The target is a bacterial NIPSNAP domain-containing protein, shown here as what may be a single domain: MILVREVFQLKVGKAKEAKALYHEASAIAKKYSMPEGRALTDLTGAYYTFVWENTYPSLAEWEKGMSDPRGAEEWGAWYQKFAPLLDGGHREIFSIVE

The starting design was an 84-residue minibinder: SARRRARIRVAIADLRYALHLVDGGIAFSLYGDNPVSRERRRRHGLPELVEEARAAGALDDPDFKRRFRAALRKVIDELERELQ

The two are predicted to dock like this:
């Protein structure tokens, strides 16, 4: 099992829009039976931090998801709305200790 | 090592995702700098290409997208050779 964490740094004042777009993304994921994961925001630490994370059975399963052709137009349209909200971000991948 | 191979696989997946987004009409991923591919991305002019296009407001320009895809594929090919 692995945990894949996407850490986004939002532009100031964009938290509400980012949360709404997360719910749109979750709906797209549900439509195509993709992992929905969970979203987190900063309680402390850097302001305007938005985290989206999922677990996967393996790195190979995550890699398959990254190139999944299903819903490509919907995901593209979604990302065009989400990307302008960001100042940057990074990805963290962990092995889950059993 | 298994950890080195995993890091290379993640770097390839990052680049393939950026390629996927460009093919779907979106400019690129906004993620930070993956250290595994960093030197190769610099060698193939990716940071300069992106910054030039951003400054000119040309991230949706077909010529930029074509050049971005070509540079990404070169970096991907180099990393895939390291997995052999």
């Amino acid at each position: 099992m692995i945990l894949v964490r996407e850490v986004f740094q939002l532009k100031v004042g964009k938290a509400k829009e980012a949360k709404a777009l997360y719910h749109e993304a979750s709906a797209i994921a549900k439509k195509y039976s993709m992992p929905e994961g969970r979203a987190l925001t900063d309680l402390t630490g850097a302001y305007y931090t938005f985290v989206w994370e999922n677990t996967y059975p393996s790195l190979a399963e995550w890699e398959k998801g990254m190139s999944d052709p299903r819903g490509a137009e919907e995901w593209g349209a979604w990302y065009q709305k989400f990307a302008p909200l960001l100042d940057g971000g990074h990805r963290e991948i962990f092995s889950i200790v059993e | 090592s298994a950890r080195r191979r995993a890091r290379i696989r993640v770097a390839i997946a990052d680049l393939r995702y950026a390629l996927h987004l460009v093919d779907g009409g979106i400019a690129f991923s906004l993620y930070g700098d993956n250290p595994v591919s960093r030197e190769r991305r610099r060698r193939h002019g990716l940071p300069e290409l992106v910054e030039e296009a951003r400054a000119a407001g040309a991230l949706d320009d077909p010529d930029f997208k074509r050049r971005f895809r070509a540079a990404l594929r070169k970096v991907i090919d180099e990393l895939e050779r390291e997995l052999q």

The site comprised a helical stretch of the target carrying L59, W62, E63 and M66, another carrying G76, Y79 and Q80, and strand residues including R91 and I93. From the binder's first helix, V10, A13 and Y17 covered the hydrophobic surface formed by target L59, W62, M66 and I93, while binder R9 and D14 made salt bridges to target E63 and R91, respectively. The loop after that helix ran past target Y79 and Q80 to G89. All structures and binding effects described here were computed rather than measured, and may be mistaken.

The first mutant changed H to R at position 20 of the binder, and predicted binding was stronger. In the first helix, histidine had grazed target M66, D68 and A72, and arginine made similarly light contact with M66, S67 and D68. The pose shifted, and binder I26 left target G76 and Q80. These contacts did not readily explain the gain. The mutant became the working design.

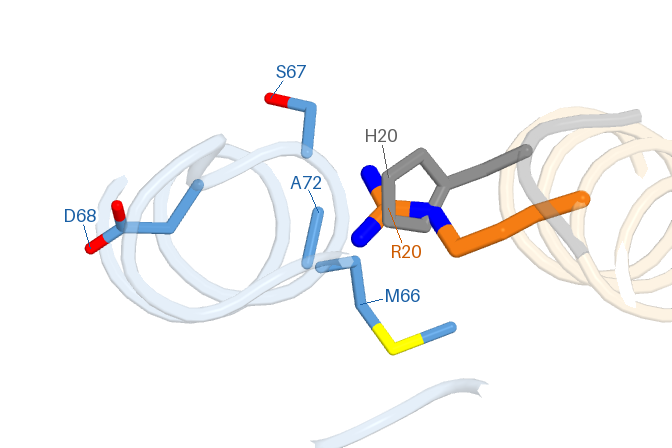
H to R at position 20, with the old side chain in gray, the new one in orange and target M66, S67, D68 and A72 in blue. Dashes in these pictures mark polar contacts in a single prediction; the text counts only contacts that most of the models share.

Substituting I to L at position 8 and D to P at position 14 was predicted to improve binding. Position 8 had no steady target contact before or after. Position 14 traded its salt bridge with target R91 for packing against W62 and M66, and binder L21 reached target A72. Nonpolar contact may have suited this spot better than a charge pair, although neither substitution was tested alone. Both were carried forward.

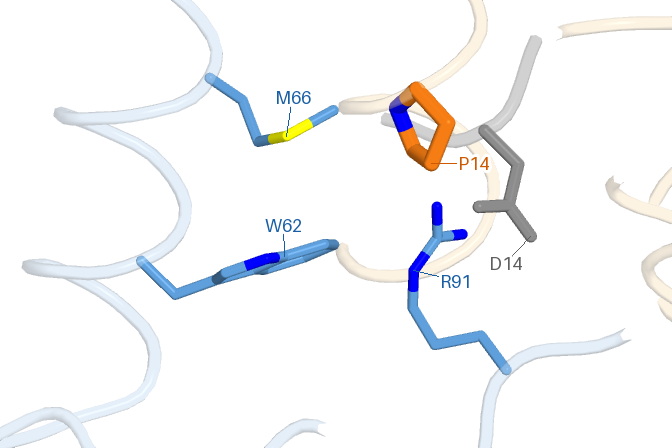
D to P at position 14, with target W62, M66 and R91.

With S to I at position 29, predicted binding was essentially unchanged. Neither side chain at this loop position held a steady contact with the target, so the added hydrophobic bulk apparently found nothing to cover. The working design kept serine.

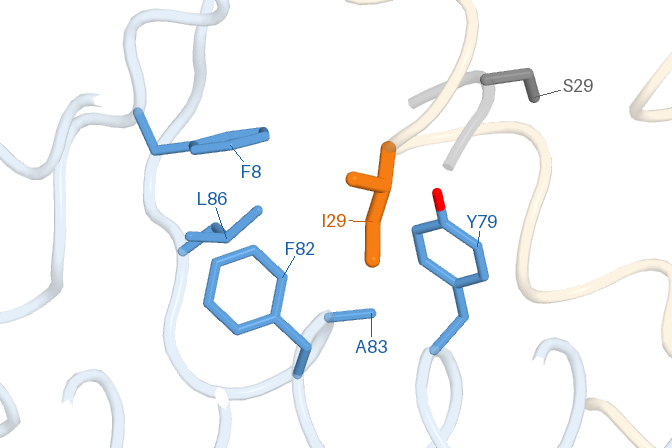
S to I at position 29, with the old binder overlaid on the new pose beside target F8, Y79 and L86.

Changing R to M at position 9 made predicted binding much weaker. Methionine still lay against target L59 but lost the packing and salt bridge with E63. Farther along, binder Y17 and L21 left target Y79, and binder D23 left Q80. New links from binder R16 to target E63 and from the binder's L30 backbone to Y79 did not compensate. Arginine probably suited this spot because it offered both a nonpolar stem and a charged tip.

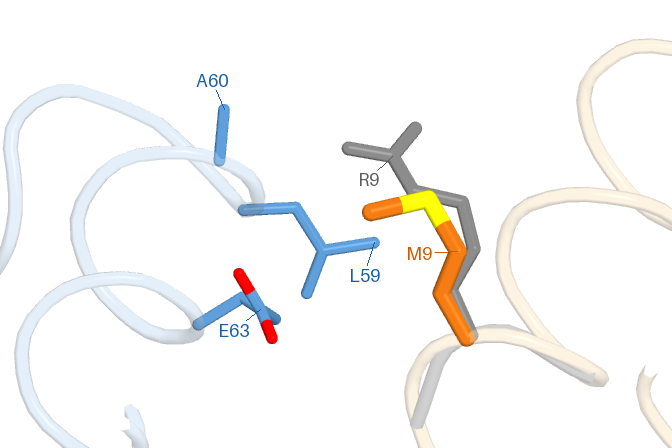
R to M at position 9, with target L59, A60 and E63.

A mutant combining R to A at position 9 with A to D at position 13 was predicted to impair binding severely. It could not be placed reliably on the target. Alanine could not supply the salt bridge to target E63, and aspartate put a charge where a methyl group had rested on target W62 and M66. Either could have contributed.

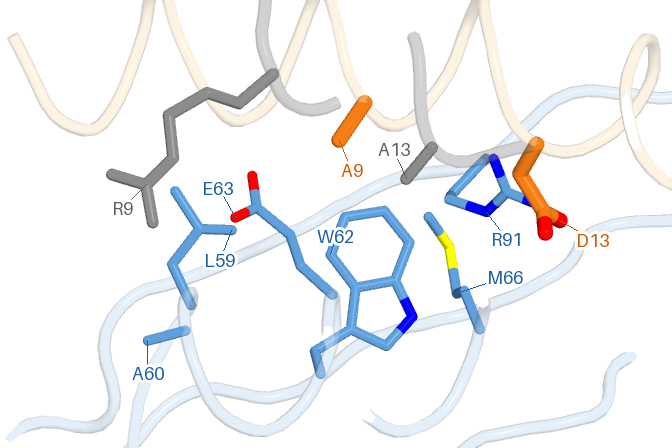
R to A at position 9 and A to D at position 13, with target L59, W62, E63 and M66.

Predicted binding was also far weaker after D to V at position 23 and G to V at position 24. At this end of the first helix, D23 had leaned on target Q80, and G24 had skimmed G76, Y79 and Q80. Branched valines might have crowded the target or distorted the helix end, but there was no dependable pose to check this against.

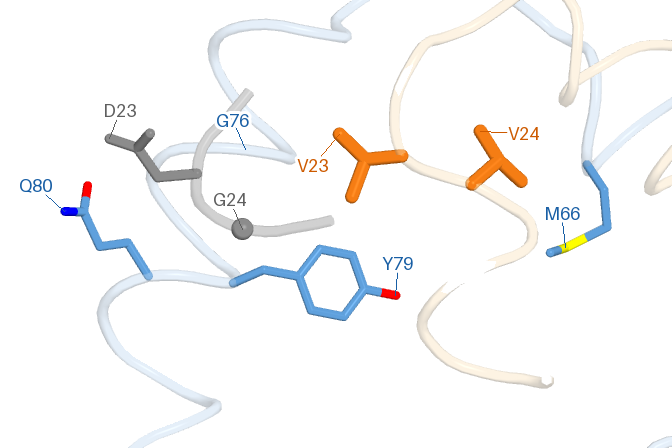
D to V at position 23 and G to V at position 24, overlaid on the earlier pose beside target G76, Y79 and Q80.

The substitution P to L at position 14 left predicted binding about the same. Leucine kept the contact with target W62 and reached R91 in place of M66. Binder A13 also lost target M66, while binder A27 gained Y79. Proline stayed in the working design, but the tie suggested that a nonpolar group against W62 mattered more than proline's unusual backbone.

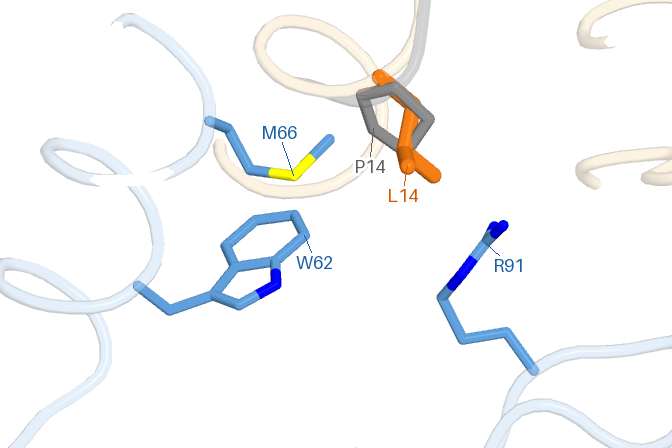
P to L at position 14, with target W62, M66 and R91.

Pairing R to A at position 9 with D to L at position 33 gave much weaker predicted binding. No trustworthy pose emerged. Binder D33 had bonded to target G89 through its backbone, which leucine could in principle also do, so the missing arginine was the likelier cause, though the pair did not isolate it.

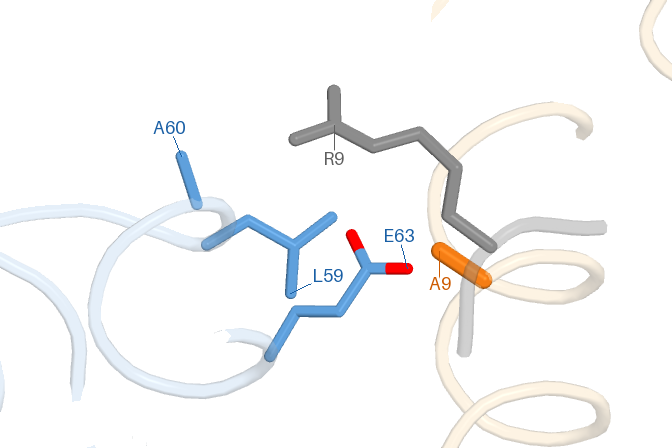
R to A at position 9, with target L59, A60 and E63.

Together, R to E at position 9 and D to Q at position 60 were predicted to impair binding greatly. Glutamate retained only a glancing contact with target L59 and presumably repelled E63. Binder A13 lost target M66, and binder D23 lost Q80. The binder's position 60 stayed at the fringe of target Q80 with either residue.

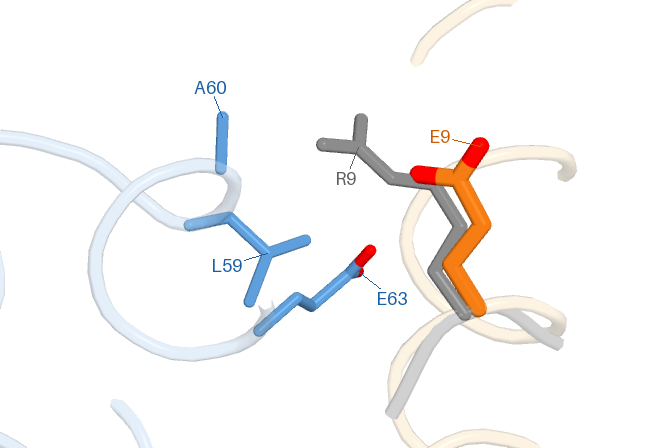
R to E at position 9, with target L59, A60 and E63.

The next mutant carried A to I at position 13 and P to Q at position 14, and its predicted binding was far weaker. Isoleucine kept target W62 and M66 and extended to E63, while glutamine left that hydrophobic surface to hydrogen-bond with target R91. Binder R9 no longer packed against E63, and binder L21 lost A72. Crowding at 13, polarity at 14 or both may have been responsible.

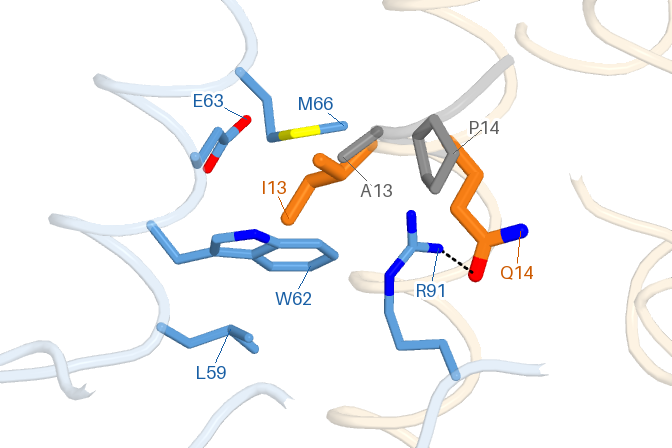
A to I at position 13 and P to Q at position 14, with target W62, E63, M66 and R91.

Changing V to A at position 10 and R to S at position 20 weakened predicted binding. Valine had spanned target L59, W62 and I93, whereas alanine reached only W62. In the working design, R20 by now hydrogen-bonded to the backbone of target M66 and D68 and lay against S67; serine kept none of this. Packing against target Y79 and A72 also diminished. Both replacements seemed too short, but their costs could not be separated.

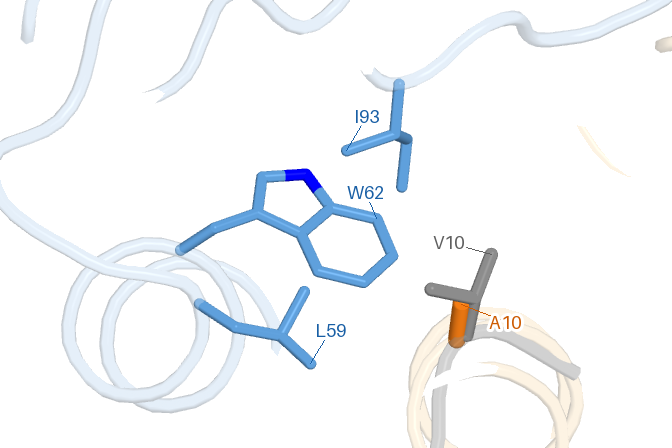
V to A at position 10, with target L59, W62 and I93.

The combination of P to D at position 14 and Y to L at position 31 was predicted to impair binding. Aspartate restored the salt bridge with target R91 at the expense of W62 and M66. In the loop, leucine lost tyrosine's contact with target L86 and its backbone hydrogen bond to G89. The recovered charge pair apparently did not make up for these losses.

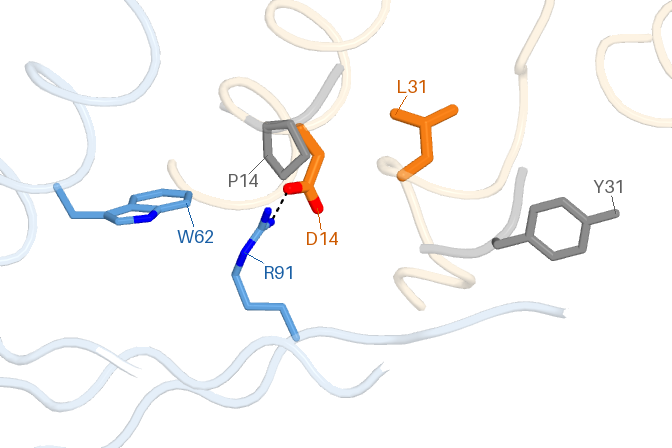
P to D at position 14 and Y to L at position 31, with the old binder overlaid on the new pose beside target W62 and R91.

With R to W at position 9 and Y to M at position 17, predicted binding was much weaker. The binder's placement was uncertain, leaving no new contacts to interpret. The mutant lacked both the charge that had paired with target E63 and the aromatic ring that had contacted target M66 and Y79.

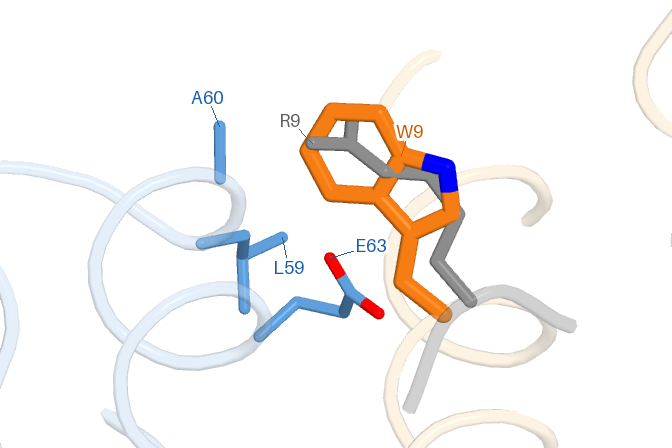
R to W at position 9, with target L59, A60 and E63.

Substituting R to K at position 20 and F to M at position 28 made little difference to predicted binding, and neither was kept. Methionine took over phenylalanine's packing against target Y79. Lysine lost arginine's hydrogen bonds to the target backbone and only brushed A72. Those bonds therefore seemed dispensable, unless the methionine offset their loss.

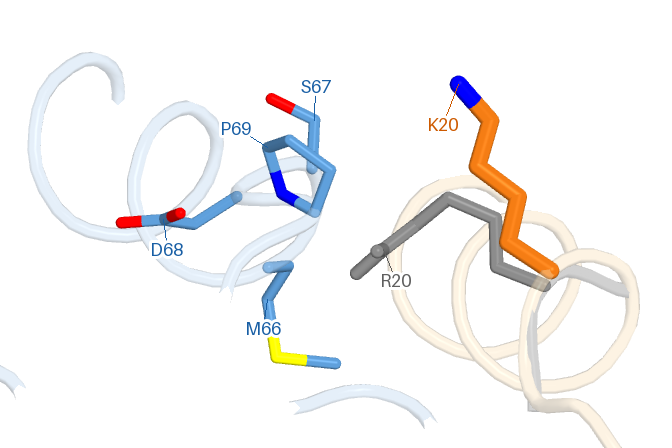
R to K at position 20, with target M66, S67, D68 and P69.

Predicted binding weakened sharply with R to A at position 9 and P to S at position 14. Alanine was left in marginal contact with target E63, and serine exchanged packing against target W62 and M66 for a hydrogen bond to R91. Binder A13 lost M66 as well. Although binder R20 added packing against target D68, the first helix had given up a salt bridge and hydrophobic contact at once.

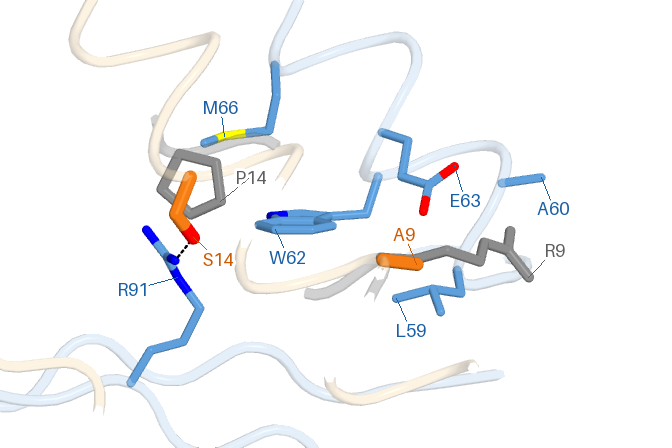
R to A at position 9 and P to S at position 14, with target L59, W62, E63 and R91.

A mutant with Y to I at position 17 and R to S at position 20 was predicted to impair binding severely. It yielded no reliable pose. Y17 and R20 had both engaged target M66, and shorter side chains may have left that region uncovered. As in the earlier mutant at position 17, a second substitution obscured the tyrosine's own contribution.

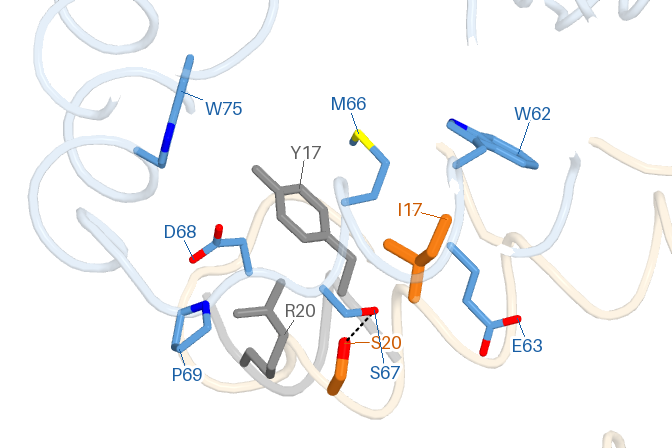
Y to I at position 17 and R to S at position 20, with target M66, S67, D68 and W75.

After V to I at position 10 and G to E at position 32, predicted binding held roughly level. Isoleucine covered target L59, W62 and I93 as valine had. Glutamate replaced a faint contact with target G89 by a salt bridge to R91, whose benefit may have been offset by the cost of stripping water from the charges. The working design remained as it was.

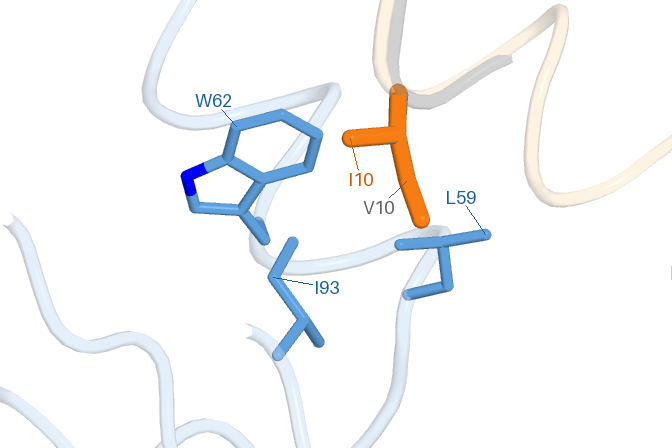
V to I at position 10, with target L59, W62 and I93.

Changing P to D at position 35 and F to L at position 64 gave stronger predicted binding, and both entered the working design. These positions, in the binder's second and fourth helices, had no steady target contact before or after. The loop nevertheless engaged differently: binder I26 settled against target G76 and binder S29 hydrogen-bonded to Y79. Meanwhile, binder Y17 and L21 left Y79, and L21 also left A72. The effect was presumably indirect, through the binder's fold, and could not be assigned to either substitution.

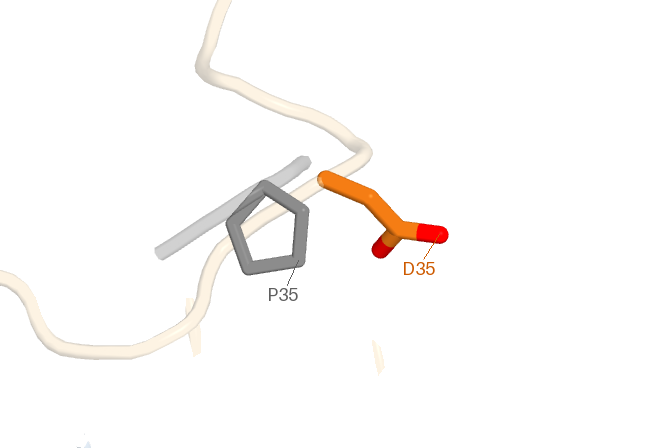
P to D at position 35, with no target residue close enough to be drawn.

Against that working design, R to Y at position 9 with R to I at position 20 made predicted binding far weaker. Tyrosine touched target E63 without a salt bridge, and both it and binder V10 were out of contact with L59. Isoleucine rested on target S67 and P69, but its side chain could not hydrogen-bond to the backbone there. Binder L30 also lost its backbone bond to target R91. Packing alone apparently could not replace the two arginines.

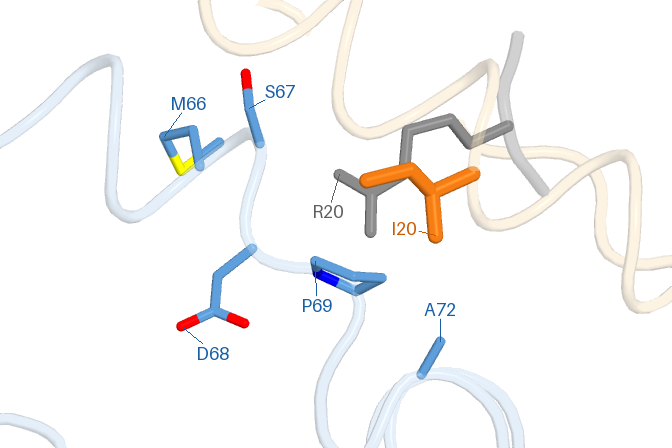
R to I at position 20, with target M66, S67, D68 and P69.

The best design overall carried I to L at position 8, D to P at position 14, H to R at position 20, P to D at position 35 and F to L at position 64. Its interface was modelled with confidence, and its predicted binding was much stronger than that of the starting design. Its sequence was: SARRRARLRVAIAPLRYALRLVDGGIAFSLYGDNDVSRERRRRHGLPELVEEARAAGALDDPDLKRRFRAALRKVIDELERELQ

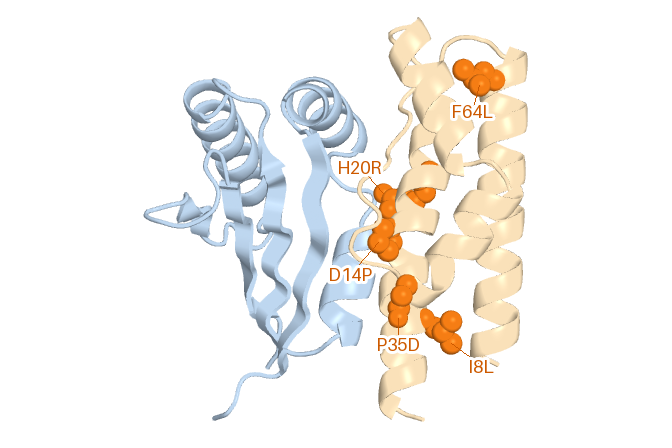
The final complex, with the target in pale blue, the binder in pale orange and side chains that differ from the start as orange spheres.

Overall, the predictions favored a helix laid across target L59, W62 and M66, with arginine at binder position 9 paired to target E63. Every mutant lacking that arginine had far weaker predicted binding, including the one with no other substitution. Evidence elsewhere came mostly from paired substitutions and was less certain. It pointed to valine or isoleucine at binder position 10, a small alanine at 13, nonpolar proline or leucine at 14, and tyrosine at 17. At position 20, arginine outperformed histidine and lysine appeared tolerable, suggesting a preference for a long, positive side chain near target M66 to D68.

In the best design, binder I26, F28, S29 and L30 gathered around target Y79, and binder L30 and Y31 made backbone hydrogen bonds to R91. Position 28 appeared to accept either phenylalanine or methionine, and substitutions away from the interface seemed able to adjust how this loop sat. The predictions disfavored mutants that put bulk or charge at 13, shortened the side chains at 10 or 17, placed serine or isoleucine at 20, or introduced valines at 23 and 24. They also gave no support to trading hydrophobic contact with target W62 for a polar bond to R91.